# Side-chain choices for a nanobody against a glyoxalase-like protein

The target is a glyoxalase-like domain-containing protein from the Terrabacteria group. Its binding site centres on a helix rich in alanine and glycine, with acidic residues at one end and a strand alongside.

Target sequence: MELVFVLDCRAPDTLADFWAAALGYERGVFDPPYVKLTDPSGNGPPLLLQRVPEPKTVKNRMHLDLRVADMDAELARVGGLGATVVRGPFVDDGWPTTVLADPEGNEFCVIVPPGEENP

Starting nanobody (VHH) sequence: QVQLVESGGGMVQPGGSLRLSCAASGFTVGDVAQSWVRRAPGKGPEWVSTITRGEGKISYADSVKGRFTISRDNAKNTLYLQMNSLKPEDTALYYCTAVLFYSDVGTGTNSTYWGQGTQVTVSS

Predicted starting complex, target first:
């Protein structure tokens, strides 16, 4: 079995640039309706962007968590790539957490594991 | 009104140096995290460097470590990027960004501001 995540979106060719940069993944060519993103280390699952005609109207019920060491640095990094803050930062069960949206409004989180120093 | 204005781009030969400036208005440099991001022709955004608020923790993309230095001058309300040992691969439009944290006001609230960008061209 191979795990692949699929994100439905309006403009996969454009959205792929955001997620490739945010994840450090390599994007493939646009092969309509798809763009495949792959982790060059081979450790993470592929992310497949799939064009769909429907707009996003409600909160996504599945989202990615980016686990990082420094909240302020990561928010600045992904914000510069095109992410927007939806809510936060706040602490969730001891985890500093911020909810963000990608350029199409798909939610994801930046989180800091408890016990990592946040200098 | 939040505004970011980049300057200092230009043409240089490989191995040359440039210093980019980002003049800020509408917020105090040092109260928010700021980044440099670049876009090479036909490519998506590439993060270059970040300085965090307050005492300012600094990070760099691996491709620029040891060659580029981010800094700020609070008296001039300006962010800088010193770029040394420039390579053709550094050719891009360079943007300064600022991320403002918002209260919980819902999806679509603008949290990131961009300048217009300044062109850097490294050619032999």
């Amino acid at each position: 079995m191979e795990l692949v995540f699929v994100l439905d979106c309006r403009a996969p060719d454009t959205l792929a640039d955001f997620w490739a940069a945010a994840l450090g993944y390599e994007r493939g060519v646009f092969d309509p309706p798809y763009v495949k993103l792959t982790d060059p280390s081979g450790n993470g699952p592929p992310l497949l962007l799939q064009r769909v005609p429907e707009p996003k109207t409600v909160k996504n019920r599945m989202h990615l968590d980016l686990r990082v060491a420094d909240m302020d640095a990561e928010l600045a990094r992904v914000g510069g790539l095109g992410a927007t803050v939806v809510r936060g930062p706040f602490v969730d069960d001891g985890w500093p957490t911020t909810v963000l949206a990608d350029p199409e409004g798909n939610e994801f989180c930046v989180i800091v594991p408890p016990g990592e120093e946040n200098p | 009104q939040v505004q970011l204005v980049e300057s200092g781009g230009g043409m240089v030969q490989p191995g040359g140096s440039l210093r980019l400036s980002c003049a800020a208005s509408g917020f105090t440099v040092g109260d928010v995290a700021q980044s440099w991001v670049r876009r090479a022709p036909g490519k998506g955004p590439e993060w270059v460097s970040t300085i965090t608020r307050g005492e300012g923790k600094i990070s760099y993309a691996d491709s620029v470590k040891g060659r580029f230095t981010i800094s700020r001058d609070n008296a001039k309300n300006t962010l800088y990027l010193q770029m040394n040992s420039l390579k053709p691969e550094d050719t891009a439009l360079y943007y300064c960004t600022a991320v403002l944290f918002y209260s919980d006001v819902g999806t679509g609230t603008n949290s990131t501001y961009w300048g217009q960008g300044t062109q850097v061209t490294v050619s032999s």

Numbering is sequential along each chain and follows no antibody scheme. All structures and binding effects here are computed, and only experiments could confirm them.

At the start, the nanobody's framework covers target Arg77, Gly80 and Leu81. Among its binding loops, CDR1 meets target Ala76, CDR2 faces Asp70, Asp72 and Ala73, and CDR3 reaches across the helix to Val85 and Pro89. Each step edits the working design, meaning the best nanobody so far, and is compared with it.

## 1. p.Lys57Ile

The CDR2 edit p.Lys57Ile is predicted to be strongly deleterious. Lys57 forms a salt bridge with target Asp70, which uncharged isoleucine cannot do. That loss may explain why the variant has no reliable modelled placement.

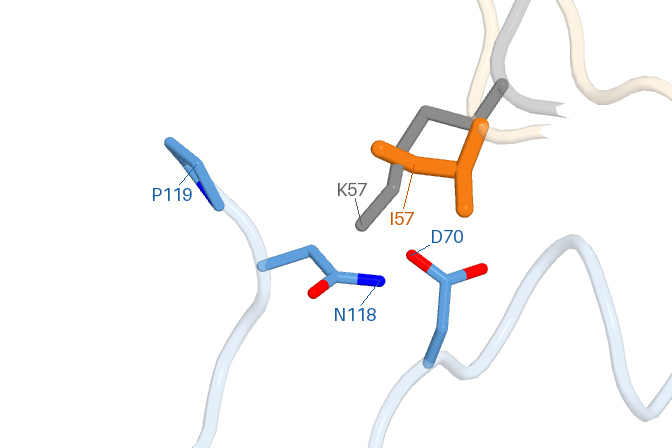
The p.Lys57Ile site, with the old side chain gray, the new one orange and target Asp70, Asn118 and Pro119 blue. Only one of the repeated predictions is pictured each time, with dashes for its possible hydrogen bonds; a bond that most other predictions lack is treated as absent in the text.

## 2. p.Val99Trp

With p.Val99Trp in CDR3, the design ranks far worse. Val99 rests against target Ala76, whereas the variant's position is uncertain. Tryptophan is probably too bulky so close to the helix.

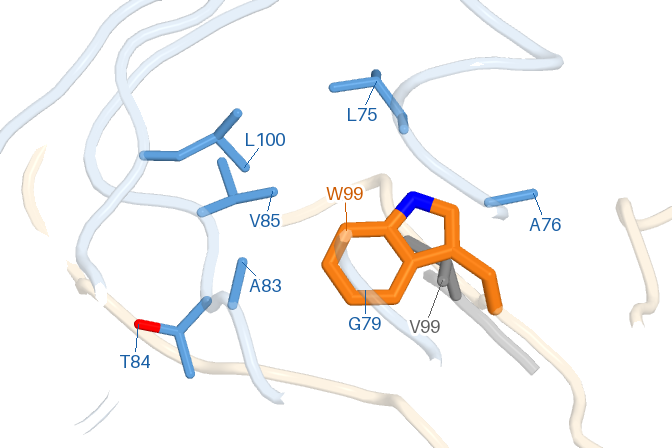
The p.Val99Trp site, with target residues including Leu75, Ala76 and Val85.

## 3. p.Val105Leu + p.Thr109Tyr + p.Thr112Gln

Together, p.Val105Leu + p.Thr109Tyr + p.Thr112Gln are predicted to diminish binding sharply. Of these CDR3 residues, only Thr112 has a steady contact beforehand, with target Gly79. A longer glutamine might fit poorly there, but no dependable complex emerges and no single edit can be blamed.

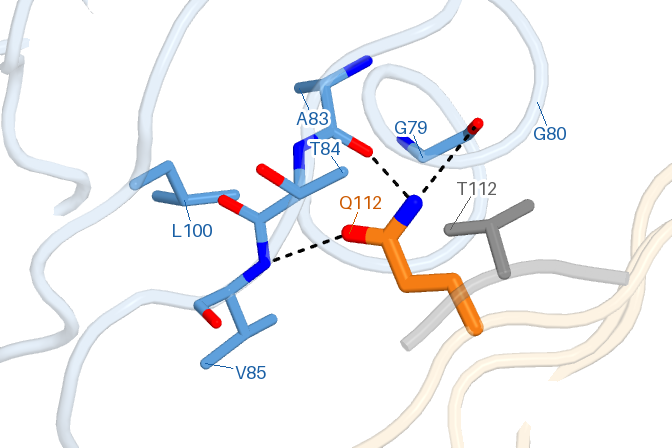
The p.Thr112Gln site, with target residues including Gly79, Gly80 and Ala83.

## 4. p.Asp104Thr + p.Val105Tyr + p.Asn110Ser

The variant p.Asp104Thr + p.Val105Tyr + p.Asn110Ser is expected to be a much weaker binder. None of the original CDR3 residues touches the target consistently, and the variant cannot be placed reliably, so contacts leave the loss unexplained.

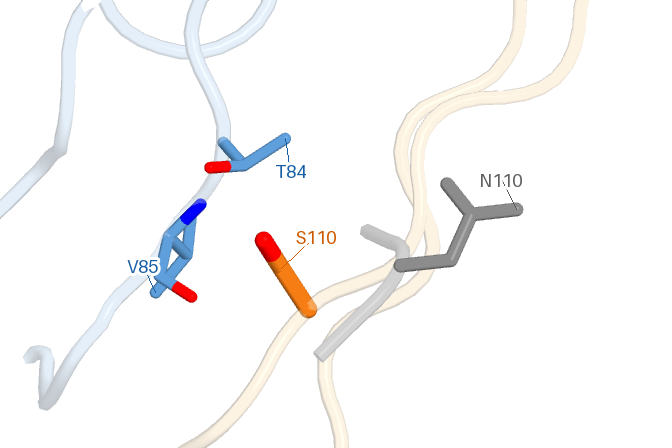
The p.Asn110Ser edit overlaid on the earlier pose, with target Thr84 and Val85.

## 5. p.Ala33Tyr

In CDR1, p.Ala33Tyr ranks far worse. Ala33 just grazes target Asp72 and Ala76, and with tyrosine the complex becomes uncertain. The gap may hold a methyl group but not a ring.

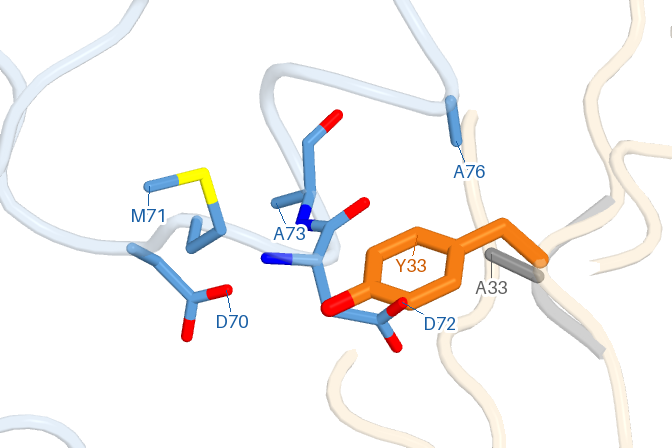
The p.Ala33Tyr edit overlaid on the earlier pose, near target Asp72, Ala73 and Ala76.

## 6. p.Asp104Trp

A nanobody carrying p.Asp104Trp is predicted to bind much more weakly. Asp104 has no lasting target contact, and the variant has no trustworthy pose. An effect on CDR3 shape or charge is possible, though contacts cannot show it.

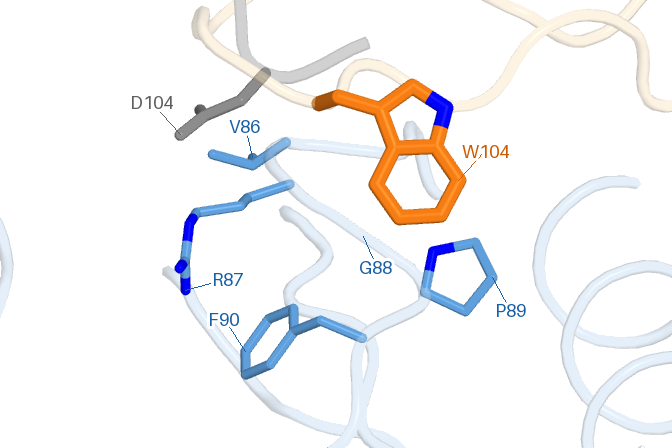
The p.Asp104Trp site, with target Val86 through Phe90.

## 7. p.Asp104Thr

On its own, p.Asp104Thr ranks worse, though less severely than tryptophan. Again no steady contact is given up, yet the placement is uncertain. Since a small replacement also costs something, aspartate itself may help the loop.

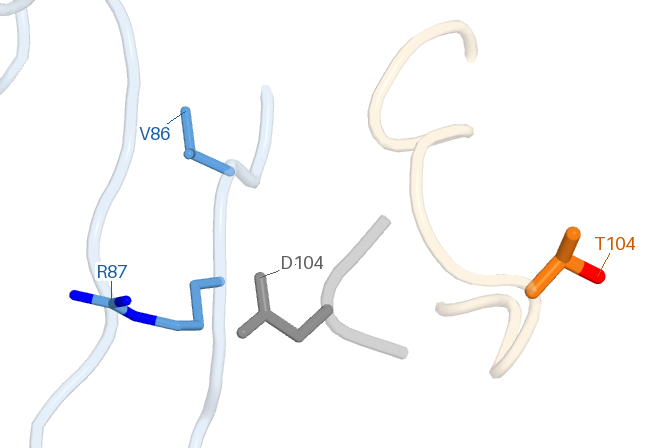
The p.Asp104Thr edit overlaid on the earlier pose, with target Val86 and Arg87.

## 8. p.Val99Tyr

The edit p.Val99Tyr is predicted to diminish binding. Tyrosine keeps valine's contact with target Ala76 and adds Leu75 and Val85, but binder Thr97 comes away from target Gly80. As with tryptophan, bulk here seems to disturb the surrounding fit, so extra contacts need not help.

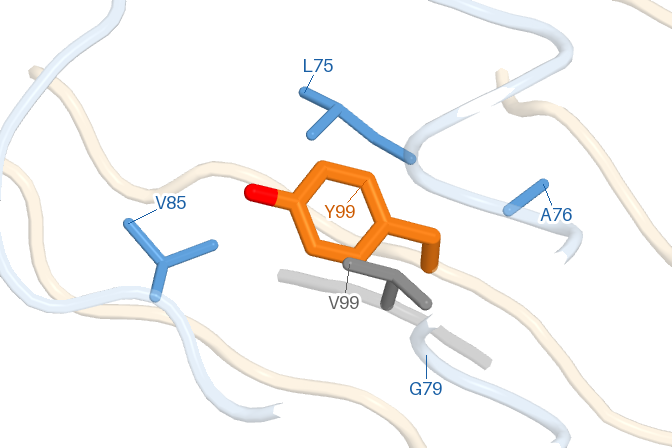
The p.Val99Tyr site, with target Leu75, Ala76, Gly79 and Val85.

## 9. p.Ser111His

In CDR3, p.Ser111His is predicted to be highly deleterious. Ser111 lies against target Val85 and hydrogen-bonds to its backbone, while the variant finds no convincing placement. Histidine's ring probably prevents so close an approach to the strand. The starting sequence remains the working design.

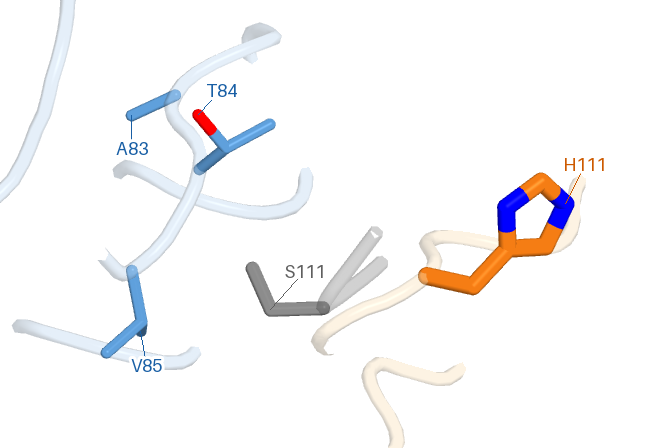
The p.Ser111His site, with target Ala83, Thr84 and Val85.

## 10. p.Tyr102Pro

The edit p.Tyr102Pro is predicted to boost binding and enters the working design. Neither residue contacts the target steadily, so the reason is unclear. Proline restricts the backbone and may hold CDR3 in a suitable shape.

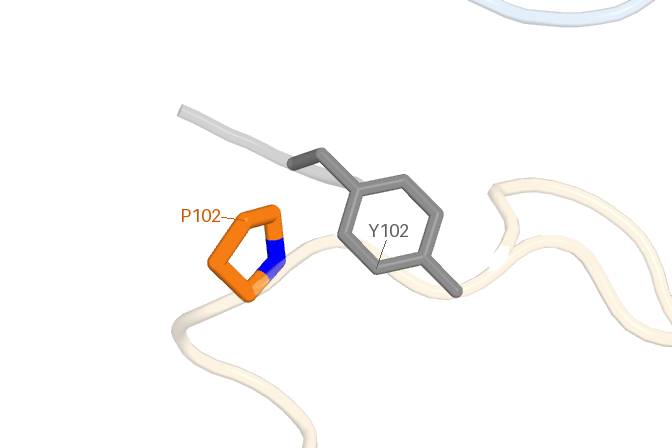
The p.Tyr102Pro site, with no target residue near enough to draw.

## 11. p.Glu55Gly + p.Thr107Ser + p.Asn110Gly

The combination p.Glu55Gly + p.Thr107Ser + p.Asn110Gly ranks worse. None of the replaced residues, in CDR2 and CDR3, has a steady target contact, and afterwards Gly110 merely brushes target Val85. Elsewhere, binder Val99 loses target Ala76, and binder Ser111 loses its packing and hydrogen bond with Val85. The glycines may loosen the loops, but the edits are not separated.

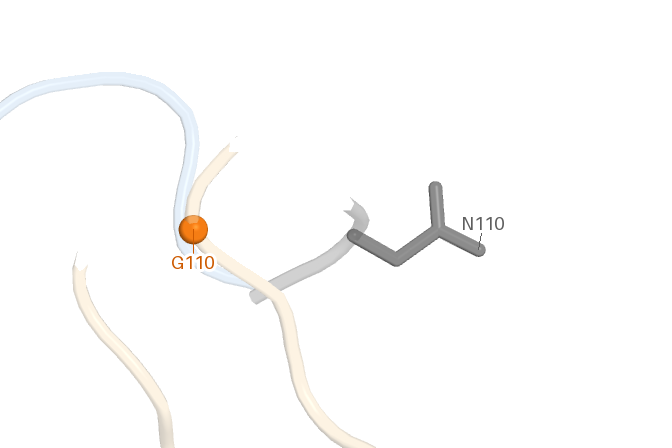
The p.Asn110Gly site, with the old binder overlaid on the new pose and no target residue in range.

## 12. p.Thr50Trp

With p.Thr50Trp in CDR2, the nanobody is expected to be a far weaker binder. Thr50 lightly touches target Ala73, Ala76 and Arg77, and the variant yields no reliable complex. As at binder position 33, a light contact apparently does not mean room for a ring.

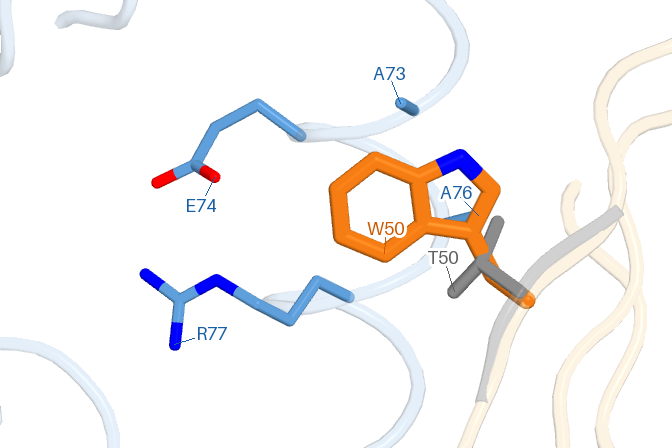
The p.Thr50Trp edit overlaid on the earlier pose, near target Ala73, Ala76 and Arg77.

## 13. p.Phe101Leu

In CDR3, p.Phe101Leu is predicted to be beneficial and joins Pro102 in the working design. Phe101 contacts target Leu75, Val85 and Pro89, whereas leucine here retains only Pro89. The shrinking contact does not explain the gain, although a smaller hydrophobic side chain may settle more easily on this patch.

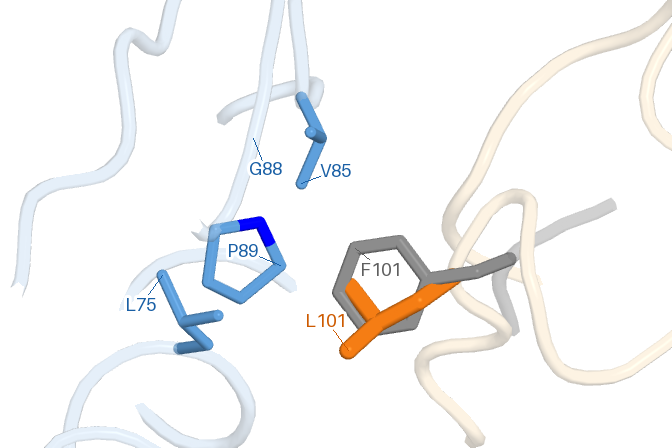
The p.Phe101Leu site, with target Leu75, Val85, Gly88 and Pro89.

## 14. p.Pro102Tyr + p.Asp104Thr + p.Asn110Gly

The variant p.Pro102Tyr + p.Asp104Thr + p.Asn110Gly is predicted to bind more weakly. Binder position 102 loses a faint contact with target Gly88, position 104 still has no steady partner, and Gly110 grazes target Val85. Binder Val99 and Ser111 lose the same contacts as in step 11. The shared Gly110 is therefore a suspect, but Tyr102 and Thr104 are each less favorable in single comparisons too.

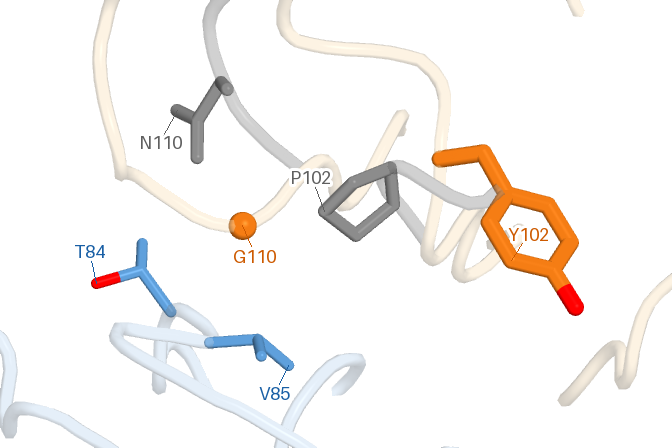
The p.Asn110Gly and p.Pro102Tyr sites, with the old binder overlaid on the new pose beside target Thr84 and Val85.

## 15. p.Gln34Met

The CDR1 edit p.Gln34Met is predicted to be roughly neutral and is not kept. Gln34 has no steady target contact, while methionine skims target Ala76 and binder Ala33 settles against target Asp72. These additions appear to matter little.

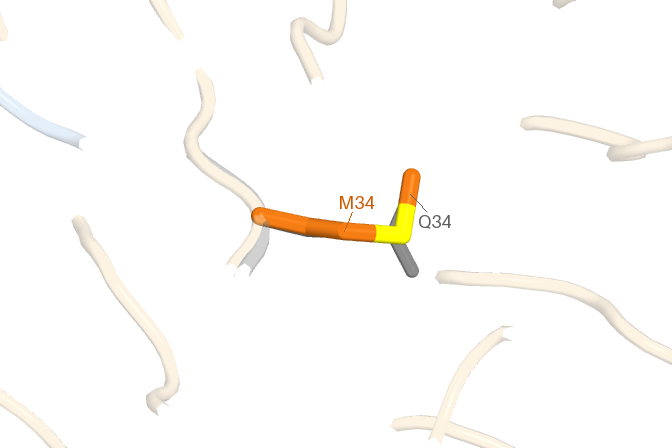
The p.Gln34Met site, with no target residue near enough to draw.

## 16. p.Thr97Ser + p.Thr107Ser + p.Thr109Pro

The CDR3 set p.Thr97Ser + p.Thr107Ser + p.Thr109Pro ranks better and is carried forward. Thr97 presses on target Gly80, whereas serine only grazes Gly80 and Ala76. Binder positions 107 and 109 have no steady contact before or after. Binder Ala33 and Thr50 gain packing against target Asp72 and Ala73, respectively, while binder Val99 loses target Ala76. Removing a methyl group may let the nanobody reseat, and proline may stiffen the loop, but the credit belongs to the set.

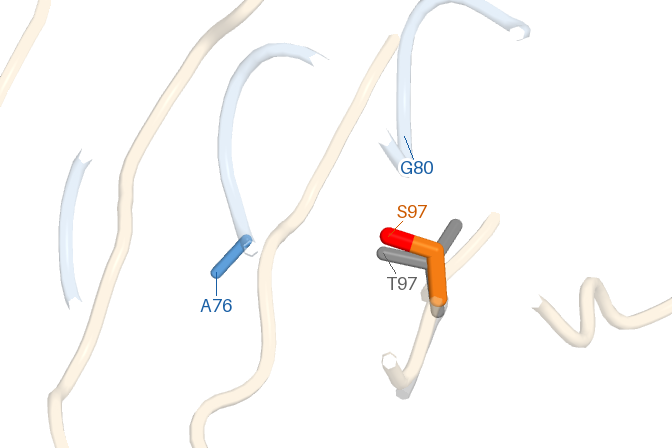
The p.Thr97Ser site, with target Ala76 and Gly80.

## 17. p.Arg53Ala + p.Lys57Arg + p.Ser111Arg

Combining p.Arg53Ala + p.Lys57Arg + p.Ser111Arg is predicted to diminish binding greatly. Binder Ala53 keeps the backbone hydrogen bond to target Asp72 but lacks arginine's packing and salt bridge. Binder Arg57 preserves the bridge to target Asp70. Binder Arg111 loses serine's hydrogen bond and packing with target Val85, which binder Asn110 now touches. The losses at 53 and 111 are plausible causes, though neither is isolated here.

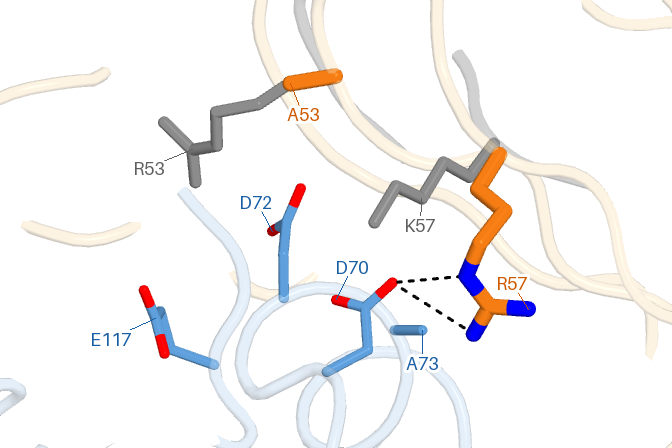
The p.Lys57Arg and p.Arg53Ala sites, with target Asp70, Asp72, Ala73 and Glu117.

## The final design and what the target favors

The best design is that of step 16, which ranks far better than the start and carries p.Thr97Ser + p.Phe101Leu + p.Tyr102Pro + p.Thr107Ser + p.Thr109Pro.

Final sequence: QVQLVESGGGMVQPGGSLRLSCAASGFTVGDVAQSWVRRAPGKGPEWVSTITRGEGKISYADSVKGRFTISRDNAKNTLYLQMNSLKPEDTALYYCSAVLLPSDVGSGPNSTYWGQGTQVTVSS

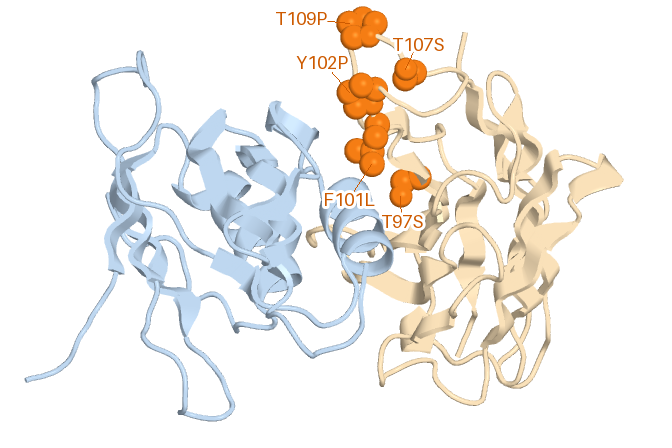
The final complex, with the target pale blue, the binder pale orange and side chains that differ from the start as orange spheres.

The predictions favor positive side chains at binder positions 53 and 57, facing target Asp72 and Asp70. Along the helix they favor compact binder residues: Ala33, Thr50, Val99 and, within its set of edits, Ser97. Binder Ser35 hydrogen-bonds to the backbone of target Ala76, and framework Val37, Pro45, Trp47 and Trp114 cover the helix's far end, though no step varies these.

Near the strand, the favored binder has leucine at 101, which meets target Val85 and Pro89 in the final model. Small polar Ser111 and Thr112 hydrogen-bond to the target backbone at Val85 and Ala83. Binder Pro102 and Asp104 are preferred despite little direct contact. The predictions argue against aromatic rings at binder positions 33, 50 and 99, bulk at 111, loss of the CDR2 positive charges and, less certainly, glycine at 110.